A tryptophan near the end of the chain was the most distinctive residue of a largely helical site, otherwise rich in glutamates, tyrosines and basic side chains. The target was a rubrerythrin diiron-binding domain-containing protein from Candidatus Wirthbacteria, and the binder was a nanobody.

Target sequence: MTDALHTAIENAIDAEIRIRDFYLSAVGKVESDLSRDVLKFLAAQEMRHIADIQDFHKSIDGALIQFNLDERIAVVTRDKAREFFGQHRKDFEATVDASPHDVEIYRLALAMEKNGYTFYHTQAQAAVDERARRLFSFLEAEEIEHYELIENISAFFLDPVGWNTKEEKWFFEG

Starting nanobody: DVQLVESGGGLVQPGGSLRLSCAASESDFFLLRSAWYRQGPGEQRELVAVIIFERRLRYADSVKGRFTISRDNAKNMVYLLMSNLRPEDTAVYYCNRNRGGPWGQGTQVTVSS

Co-folded model of the target and the binder:
């Protein structure tokens, strides 16, 4: 493994940890109970990515021979988000009041996800190792999904009634 | 604050076509997400089409196959090509990256015989 790849993996883990910690700390800052559940869901997606990157790192160093990249990149945020919103459907449908304070928290989250996208895009373009390129391309796509999810959630907290009647179905139900 | 200017609307007969244009005063406003919304009389604003990171295109079911969103990064412009227009497409059309604002004045599209 090259020094450049080793550094990229360490930076990726650090970045995922920072945004996971942001989501977990934000749980205490939001006003809506539903926002707390959303933030915990987002943190869980980052935890899964941290584990995938750490296990990939161990696999290329020979410390984890049972790592299967194809199986890891098949687990996508979009499917997990559909499960999450299915489980919380009644809470979303029952919400009628906007929560503009929580929208500012999600705006900060969008900035972090944008930086993650830029990082993984750059790493995927620069990767020489094929498995690393596949991992970084997957994580790049996941950052896009996270960004779209957070945009959708921000729309919900700005206008829950409108979201439930016009927009909600696009991301989570198709 | 960013200024959003929509244009290209007008009166058109059913089956006709229009191309809407949108300019933003900030060059990076549409970098990650570009969207068109529309609002009919007495209705809430609805998402019509979106481009996410130049990689994912999505359309409302009511416009799939008839509308095409596109972006020109060099000109910092977002477009909506509308074809086979129907009376139910009558609305004020707005561009944005999300629902959080700001909003331009929009461009009126009227489809009637």
């Amino acid at each position: 493994m090259t020094d450049a790849l080793h550094t990229a993996i360490e930076n990726a883990i650090d970045a995922e940890i920072r945004i996971r910690d942001f989501y977990l700390s934000a749980v205490g800052k939001v006003e809506s109970d539903l926002s707390r559940d959303v933030l915990k869901f987002l943190a869980a997606q980052e935890m899964r990515h941290i584990a995938d990157i750490q296990d990939f790192h161990k696999s290329i160093d020979g410390a984890l021979i049972q790592f299967n990249l194809d199986e890891r990149i098949a687990v996508v945020t979009r499917d997990k988000a559909r499960e999450f919103f299915g489980q919380h459907r009644k809470d979303f449908e029952a919400t009628v009041d906007a929560s503009p304070h929580d929208v500012e928290i999600y705006r900060l989250a969008l900035a972090m996800e944008k930086n993650g996208y830029t990082f993984y895009h750059t790493q995927a373009q620069a990767a020489v190792d094929e498995r690393a390129r596949r991992l970084f391309s997957f994580l790049e796509a996941e950052e896009i999904e996270h960004y779209e999810l957070i945009e959708n959630i921000s729309a919900f907290f700005l206008d829950p009634v409108g979201w439930n009647t016009k927009e909600e179905k696009w991301f989570f139900e198709g | 604050d960013v200024q959003l200017v929509e244009s290209g609307g007008g009166l058109v007969q059913p089956g006709g076509s229009l191309r809407l244009s949108c300019a933003a005063s900030e060059s990076d406003f549409f970098l990650l997400r570009s969207a068109w919304y529309r609002q009919g009389p007495g209705e809430q604003r609805e998402l019509v089409a979106v481009i996410i990171f130049e990689r994912r295109l999505r359309y409302a079911d009511s416009v799939k196959g008839r509308f095409t969103i596109s972006r020109d990064n060099a000109k910092n412009m977002v477009y909506l090509l509308m074809s086979n227009l129907r009376p139910e497409d009558t609305a004020v059309y707005y561009c944005n990256r999300n629902r959080g604002g700001p909003w331009g004045q929009g461009t009126q599209v009227t489809v009637s015989s």

All structures and mutation effects were computed predictions, and none was measured. Numbering runs sequentially along each chain rather than by an antibody scheme. Mutations always refer to the binder. The starting nanobody, initially the best design so far, had no reliable modelled placement on the target.

## Design 1: R55K+N98G

R55K+N98G amounted to a neutral change for predicted binding. It kept a positive charge in CDR2 and removed an amide side chain from CDR3. Neither parent nor variant docked convincingly, so the tie said little about either position, and the starting sequence stayed.

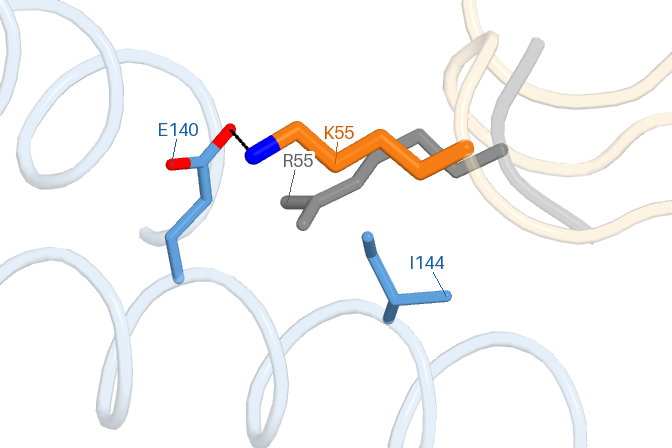
R55K near target Glu140 and Ile144, with the old side chain in gray, the new one in orange and target residues in blue. In every panel, a dashed line is a polar contact in that particular model; the text follows the consensus of the predictions, so the two can differ.

## Design 2: F53M+R99Q

Relative to the best design so far, F53M+R99Q weakened the predicted association. A CDR2 ring became a flexible chain and CDR3 lost a positive charge. With the placement still uncertain, no contact could explain the decline, and the pair was dropped.

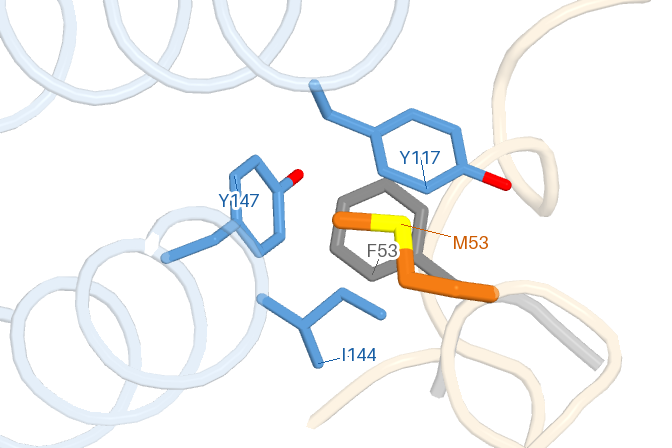
F53M with target Tyr117, Ile144 and Tyr147.

## Design 3: F53W+R58G

The F53W+R58G variant was predicted to bind less tightly than the starting nanobody. It enlarged the ring at position 53 and stripped away another CDR2 side chain. Again there was no trustworthy complex to interpret, and neither mutation was kept.

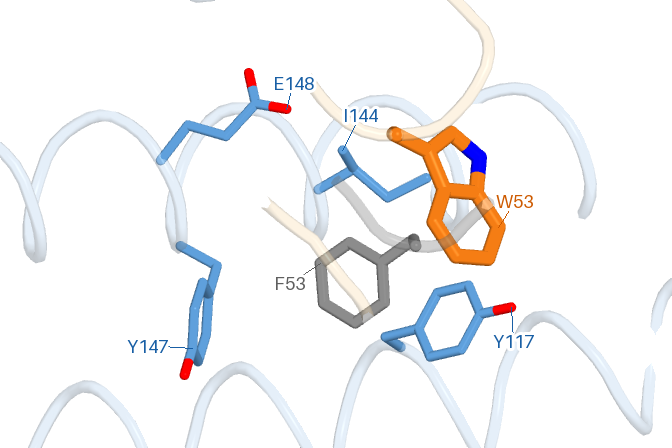
F53W with target Tyr117, Ile144, Tyr147 and Glu148.

## Design 4: F53H+R97E

F53H+R97E came out far better in predicted binding, and a defined complex emerged. In CDR2, His53 lay against target Tyr117 and Ile144 and hydrogen-bonded to the tyrosine. In CDR3, Glu97 formed a salt bridge with target Lys114.

The charge reversal offered a plausible explanation, since an arginine in the same place would be repelled by that lysine, but this design could not separate the mutations. Both were carried forward as the best design so far.

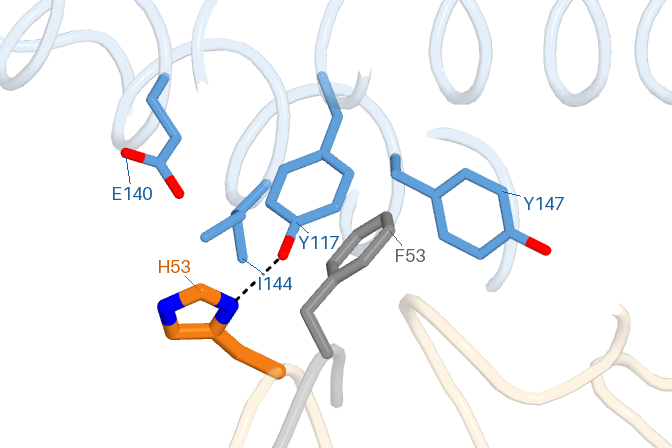
F53H with target Tyr117, Glu140, Ile144 and Tyr147.

## Design 5: L31I+H53F

The takeaway for L31I+H53F was that predicted binding held steady. In CDR1, Ile31 kept the leucine's contact with target Tyr117 and also reached Lys114. Phe53 still covered target Tyr117 and Ile144, without the histidine's hydrogen bond. Binder Glu97 gained a hydrogen bond to target Tyr147, while binder Asn98 lost touch with Leu110.

The bond from His53 therefore seemed dispensable, pointing tentatively to Glu97 as the larger contributor in design 4. The pair was not adopted.

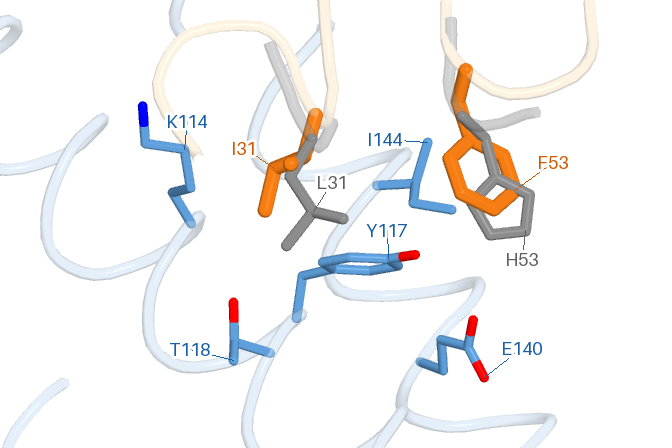
H53F and L31I with target Lys114, Tyr117, Thr118, Glu140 and Ile144.

## Design 6: F29E+N98F

Here F29E+N98F lowered predicted binding sharply, leaving no credible pose. Binder Phe29 had hydrogen-bonded to target Lys114 through its backbone. Binder Asn98 had rested against target Leu110 and Glu151 and hydrogen-bonded to Tyr147. A phenylalanine side chain cannot make that bond and may have crowded the spot, though the new CDR1 charge could also have been responsible. Design 4 remained the reference.

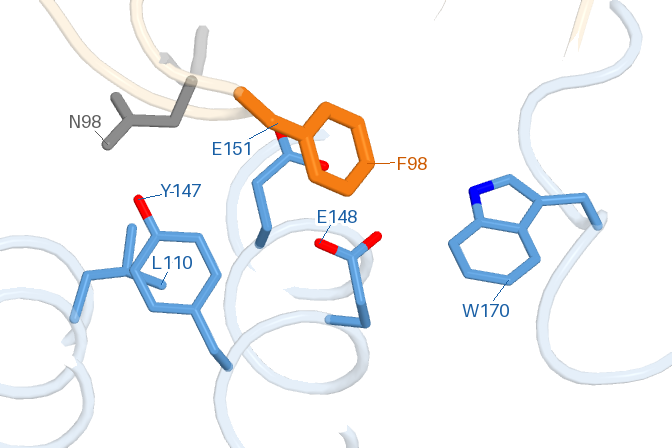
N98F laid onto the earlier design's pose, with target Leu110, Tyr147, Glu148, Glu151 and Trp170.

## Design 7: I52H+H53F

I52H+H53F counted as neutral for predicted binding. His52 touched target Glu148 as the isoleucine had, and Phe53 again sat against Tyr117 and Ile144. The salt bridge to target Glu148 passed from binder Arg33 to Arg56, perhaps an even trade. Hydrogen bonds also appeared from the binder's Asp28 backbone to target Lys114 and from Glu97 to target Tyr147. Nothing was carried forward.

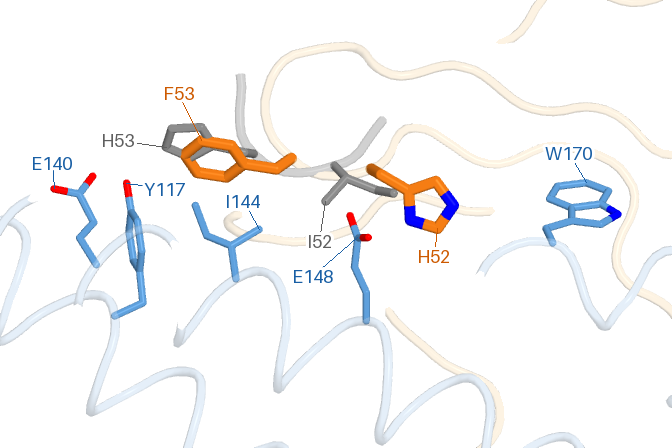
H53F and I52H with target Tyr117, Glu140, Ile144, Glu148 and Trp170.

## Design 8: L31Q+N98G

Compared with the best design so far, L31Q+N98G greatly weakened the predicted association, and the placement became unreliable. Glutamine put a polar group where Leu31 had leaned on target Tyr117, while glycine removed the side chain with which Asn98 had met target Leu110, Tyr147 and Glu151. Either loss could have mattered. N98G had passed unnoticed in design 1, but there had been no settled interface to disturb then. The pair was discarded.

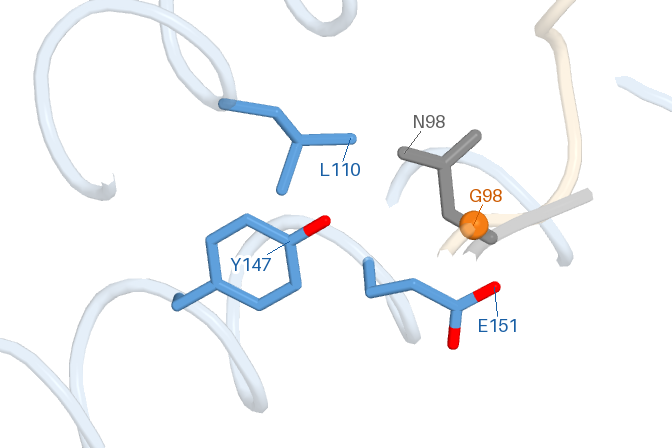
N98G laid onto the earlier design's pose, with target Leu110, Tyr147 and Glu151.

## Design 9: I52F+H53F

The I52F+H53F variant was expected to bind about as tightly as design 4. Phe52 extended beyond target Glu148 to Ile144 and Tyr147, and Phe53 behaved as before. Binder Arg56 again replaced Arg33 as the partner of target Glu148, and binder Arg99 lost contact with Ala155. The broader coverage brought no net gain, suggesting that position 52 was tolerant. Design 4 stayed in place.

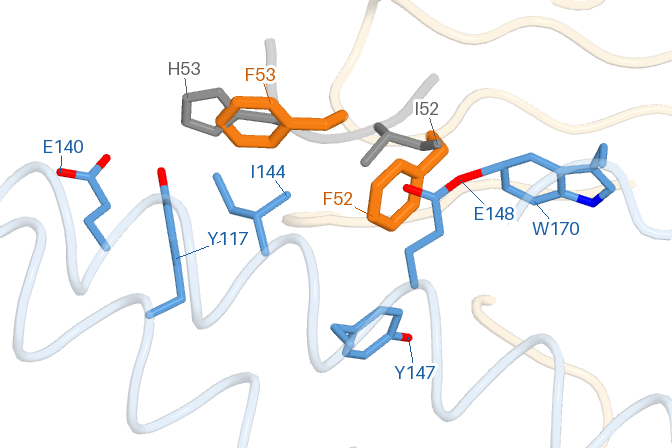
H53F and I52F with target Tyr117, Glu140, Ile144, Tyr147, Glu148 and Trp170.

## Design 10: L32N+R58K

L32N+R58K came out worse in predicted binding. In CDR1, Leu32 had nestled among target Lys114, Tyr117, Ile144 and Tyr147. Asn32 hydrogen-bonded to target Thr118 but no longer reached Ile144 or Tyr147, and neighbouring binder Phe29 and Leu31 lost their contacts with Lys114 and Tyr117, respectively. Lys58 preserved the arginine's contact with target Trp170.

In the framework, Glu43 gained a salt bridge to target Lys166, but Glu46 approached the like-charged target Glu168. A polar residue in a largely hydrophobic patch seemed the likeliest cost, and the pair was dropped.

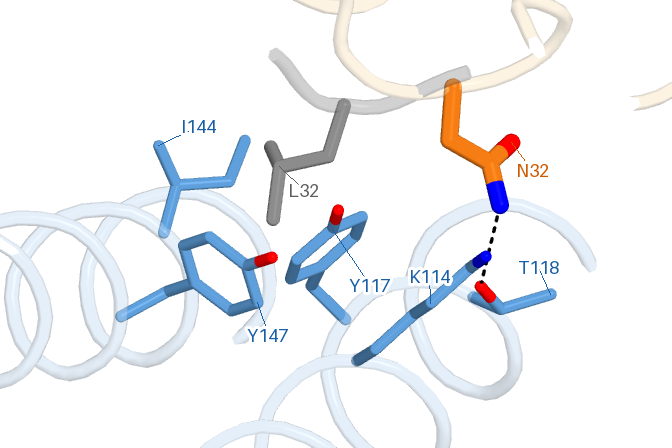
L32N with target Lys114, Tyr117, Thr118, Ile144 and Tyr147.

## Design 11: R33K+R58H

For R33K+R58H, the takeaway was a steep deterioration in predicted binding. Binder Arg33 had formed salt bridges with target Glu148 and Glu151, whereas Lys33 kept only the Glu151 bridge. His58 still met target Trp170. Binder Asn98 lost its Leu110 contact and Tyr147 hydrogen bond, and Phe29 lost its backbone bond to Lys114.

Binder Arg56 took over target Glu148, as in designs 7 and 9, so that exchange alone could not explain the drop. Arginine's broad, flat head may have supported the surrounding contacts better than lysine's compact amine. Neither mutation was kept.

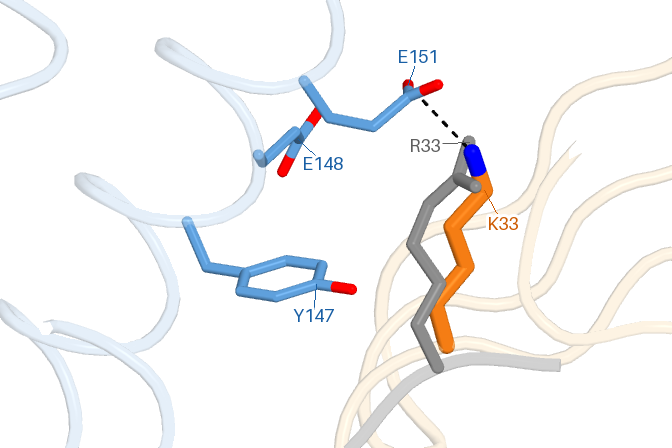
R33K with target Tyr147, Glu148 and Glu151.

## Design 12: D28A+R33K

Here D28A+R33K cut predicted binding severely, and the complex was no longer well defined. Binder Asp28 had only grazed target Lys114, while Arg33 had lain against Tyr147 and engaged Glu148 and Glu151. A second large loss with Lys33 suggested that charge alone was insufficient there, although the substitution was never tested by itself. The pair was set aside.

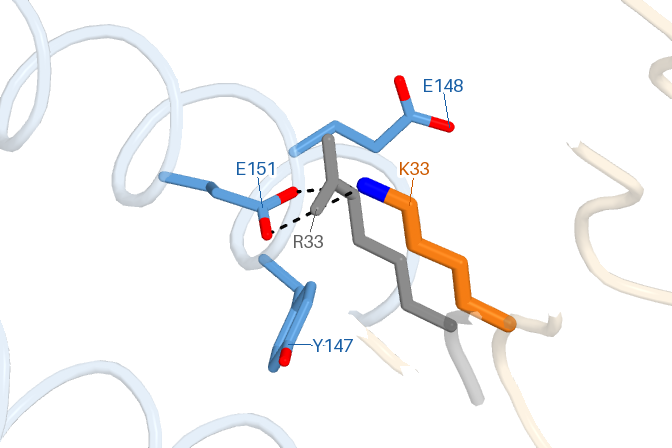
R33K beside target Tyr147, Glu148 and Glu151.

## Design 13: L31I+R33P

L31I+R33P was a major downgrade to predicted binding, with no dependable pose. Ile31 had been tolerated beside target Tyr117 in design 5, so suspicion fell on Pro33. Proline could not replace the arginine's salt bridges to the target glutamates, and its ring may have distorted the CDR1 backbone. Design 4 remained the best design so far.

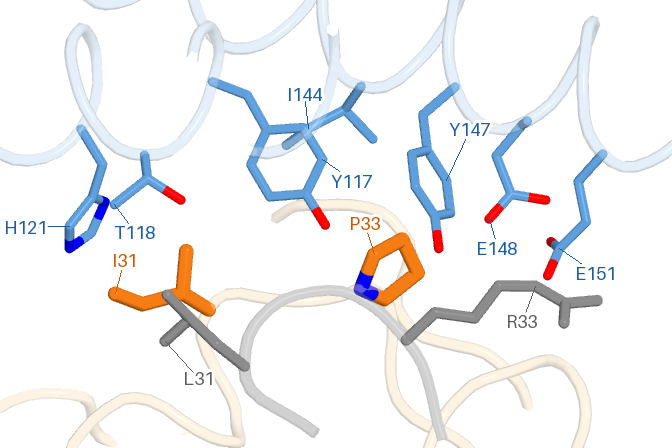
R33P and L31I with target Tyr117, Thr118, His121, Ile144, Tyr147, Glu148 and Glu151.

## Design 14: E97K+R99K

Against the best design so far, E97K+R99K weakened the predicted association drastically, and convincing docking was lost. Lys97 put a positive charge where Glu97 had paired with target Lys114. Binder Arg99 had made a backbone hydrogen bond to target Glu151, contacts with Ala155 and Leu158, and a salt bridge to Glu168.

No design with a basic residue at position 97 had docked reliably, consistent with repulsion, though a cost from Lys99 could not be excluded. Both mutations were dropped.

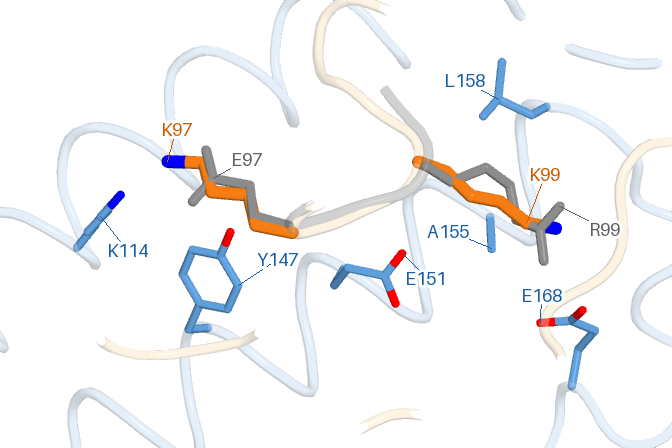
R99K and E97K laid onto the earlier design's pose, with target Lys114, Tyr147, Glu151, Ala155, Leu158 and Glu168.

## Design 15: L32M+E54D

The L32M+E54D variant was predicted to bind more tightly than design 4. Met32 retained the leucine's partners, target Lys114, Tyr117, Ile144 and Tyr147, while position 54 in CDR2 made no consistent target contact with either acid. Binder Leu31 gained contact with target Lys114, and Glu97 hydrogen-bonded to Tyr147.

Those additions had also appeared in neutral designs, so the contacts did not clearly explain the gain. Flexible, nonpolar methionine may simply have fitted the patch better. Both mutations entered the best design so far.

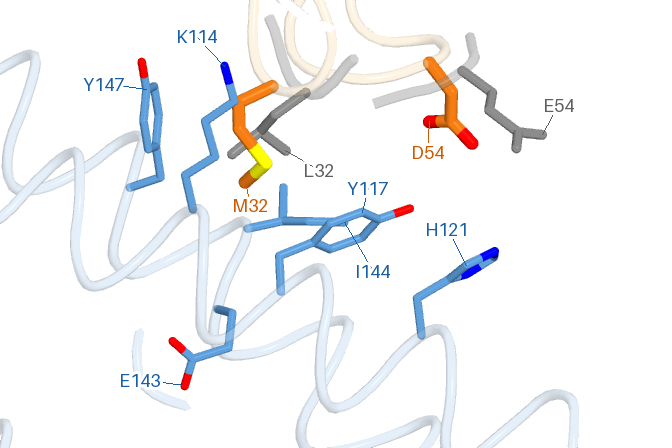
L32M and E54D with target Lys114, Tyr117, His121, Glu143, Ile144 and Tyr147.

## Design 16: V50A+G100F

V50A+G100F came out better than design 15 in predicted binding. In CDR3, Gly100 had merely brushed target Arg107, whereas Phe100 lay against Val103, Arg107, Leu110 and Ser154. Position 50 in CDR2 had no persistent target contact before or after. Framework Tyr37 gained a hydrogen bond to target Glu151, but the Leu31 and Glu97 contacts added in design 15 disappeared, and binder Arg58 neared the like-charged target Arg78.

The new ring probably helped by covering nonpolar surface, although an indirect effect of Ala50 remained possible. Both mutations were kept.

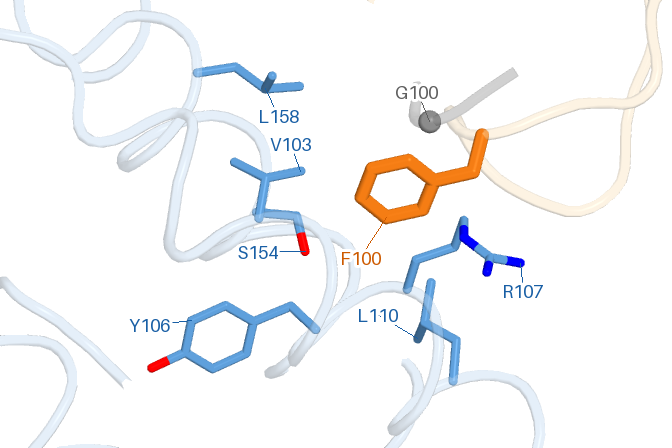
G100F with target Val103, Tyr106, Arg107, Leu110, Ser154 and Leu158.

## The resulting nanobody

Design 16 was the overall best, carrying L32M+V50A+F53H+E54D+R97E+G100F. It had a confidently modelled interface and far better predicted binding than the start.

Final sequence: DVQLVESGGGLVQPGGSLRLSCAASESDFFLMRSAWYRQGPGEQRELVAAIIHDRRLRYADSVKGRFTISRDNAKNMVYLLMSNLRPEDTAVYYCNENRFGPWGQGTQVTVSS

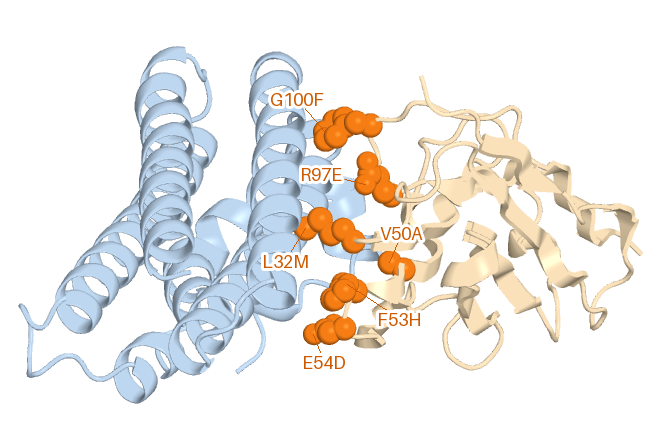
The whole final complex, with the target in pale blue, the binder in pale orange and side chains that differ from the start as orange spheres.

## What the target wanted

The predictions favored matched charges: an acid at binder position 97 facing target Lys114, and arginine at 33 facing Glu148 and Glu151. Binder Asn98 supplied a compact hydrogen-bonding partner for target Tyr147, and Arg99 paired with Glu151 and Glu167 in the final model. Further salt bridges joined binder Arg56 to target Glu145 and framework Lys64 to Glu168.

Around these, the predictions favored a nonpolar chain at 32, particularly methionine, and a histidine or phenylalanine ring at 53, both over target Tyr117 and Ile144. Phenylalanine at 100 suited the surface around target Val103 and Leu110. Position 52 accepted varied side chains, and binder Arg58 covered target Trp170, although it and Arg56 remained close to the positive charge of target Arg78.

The changes to avoid were a positive charge at 97, replacement of Arg33 or Asn98, and polar residues at 31 or 32. All mutations were tested in pairs, so each single-position preference remained an inference from computed results.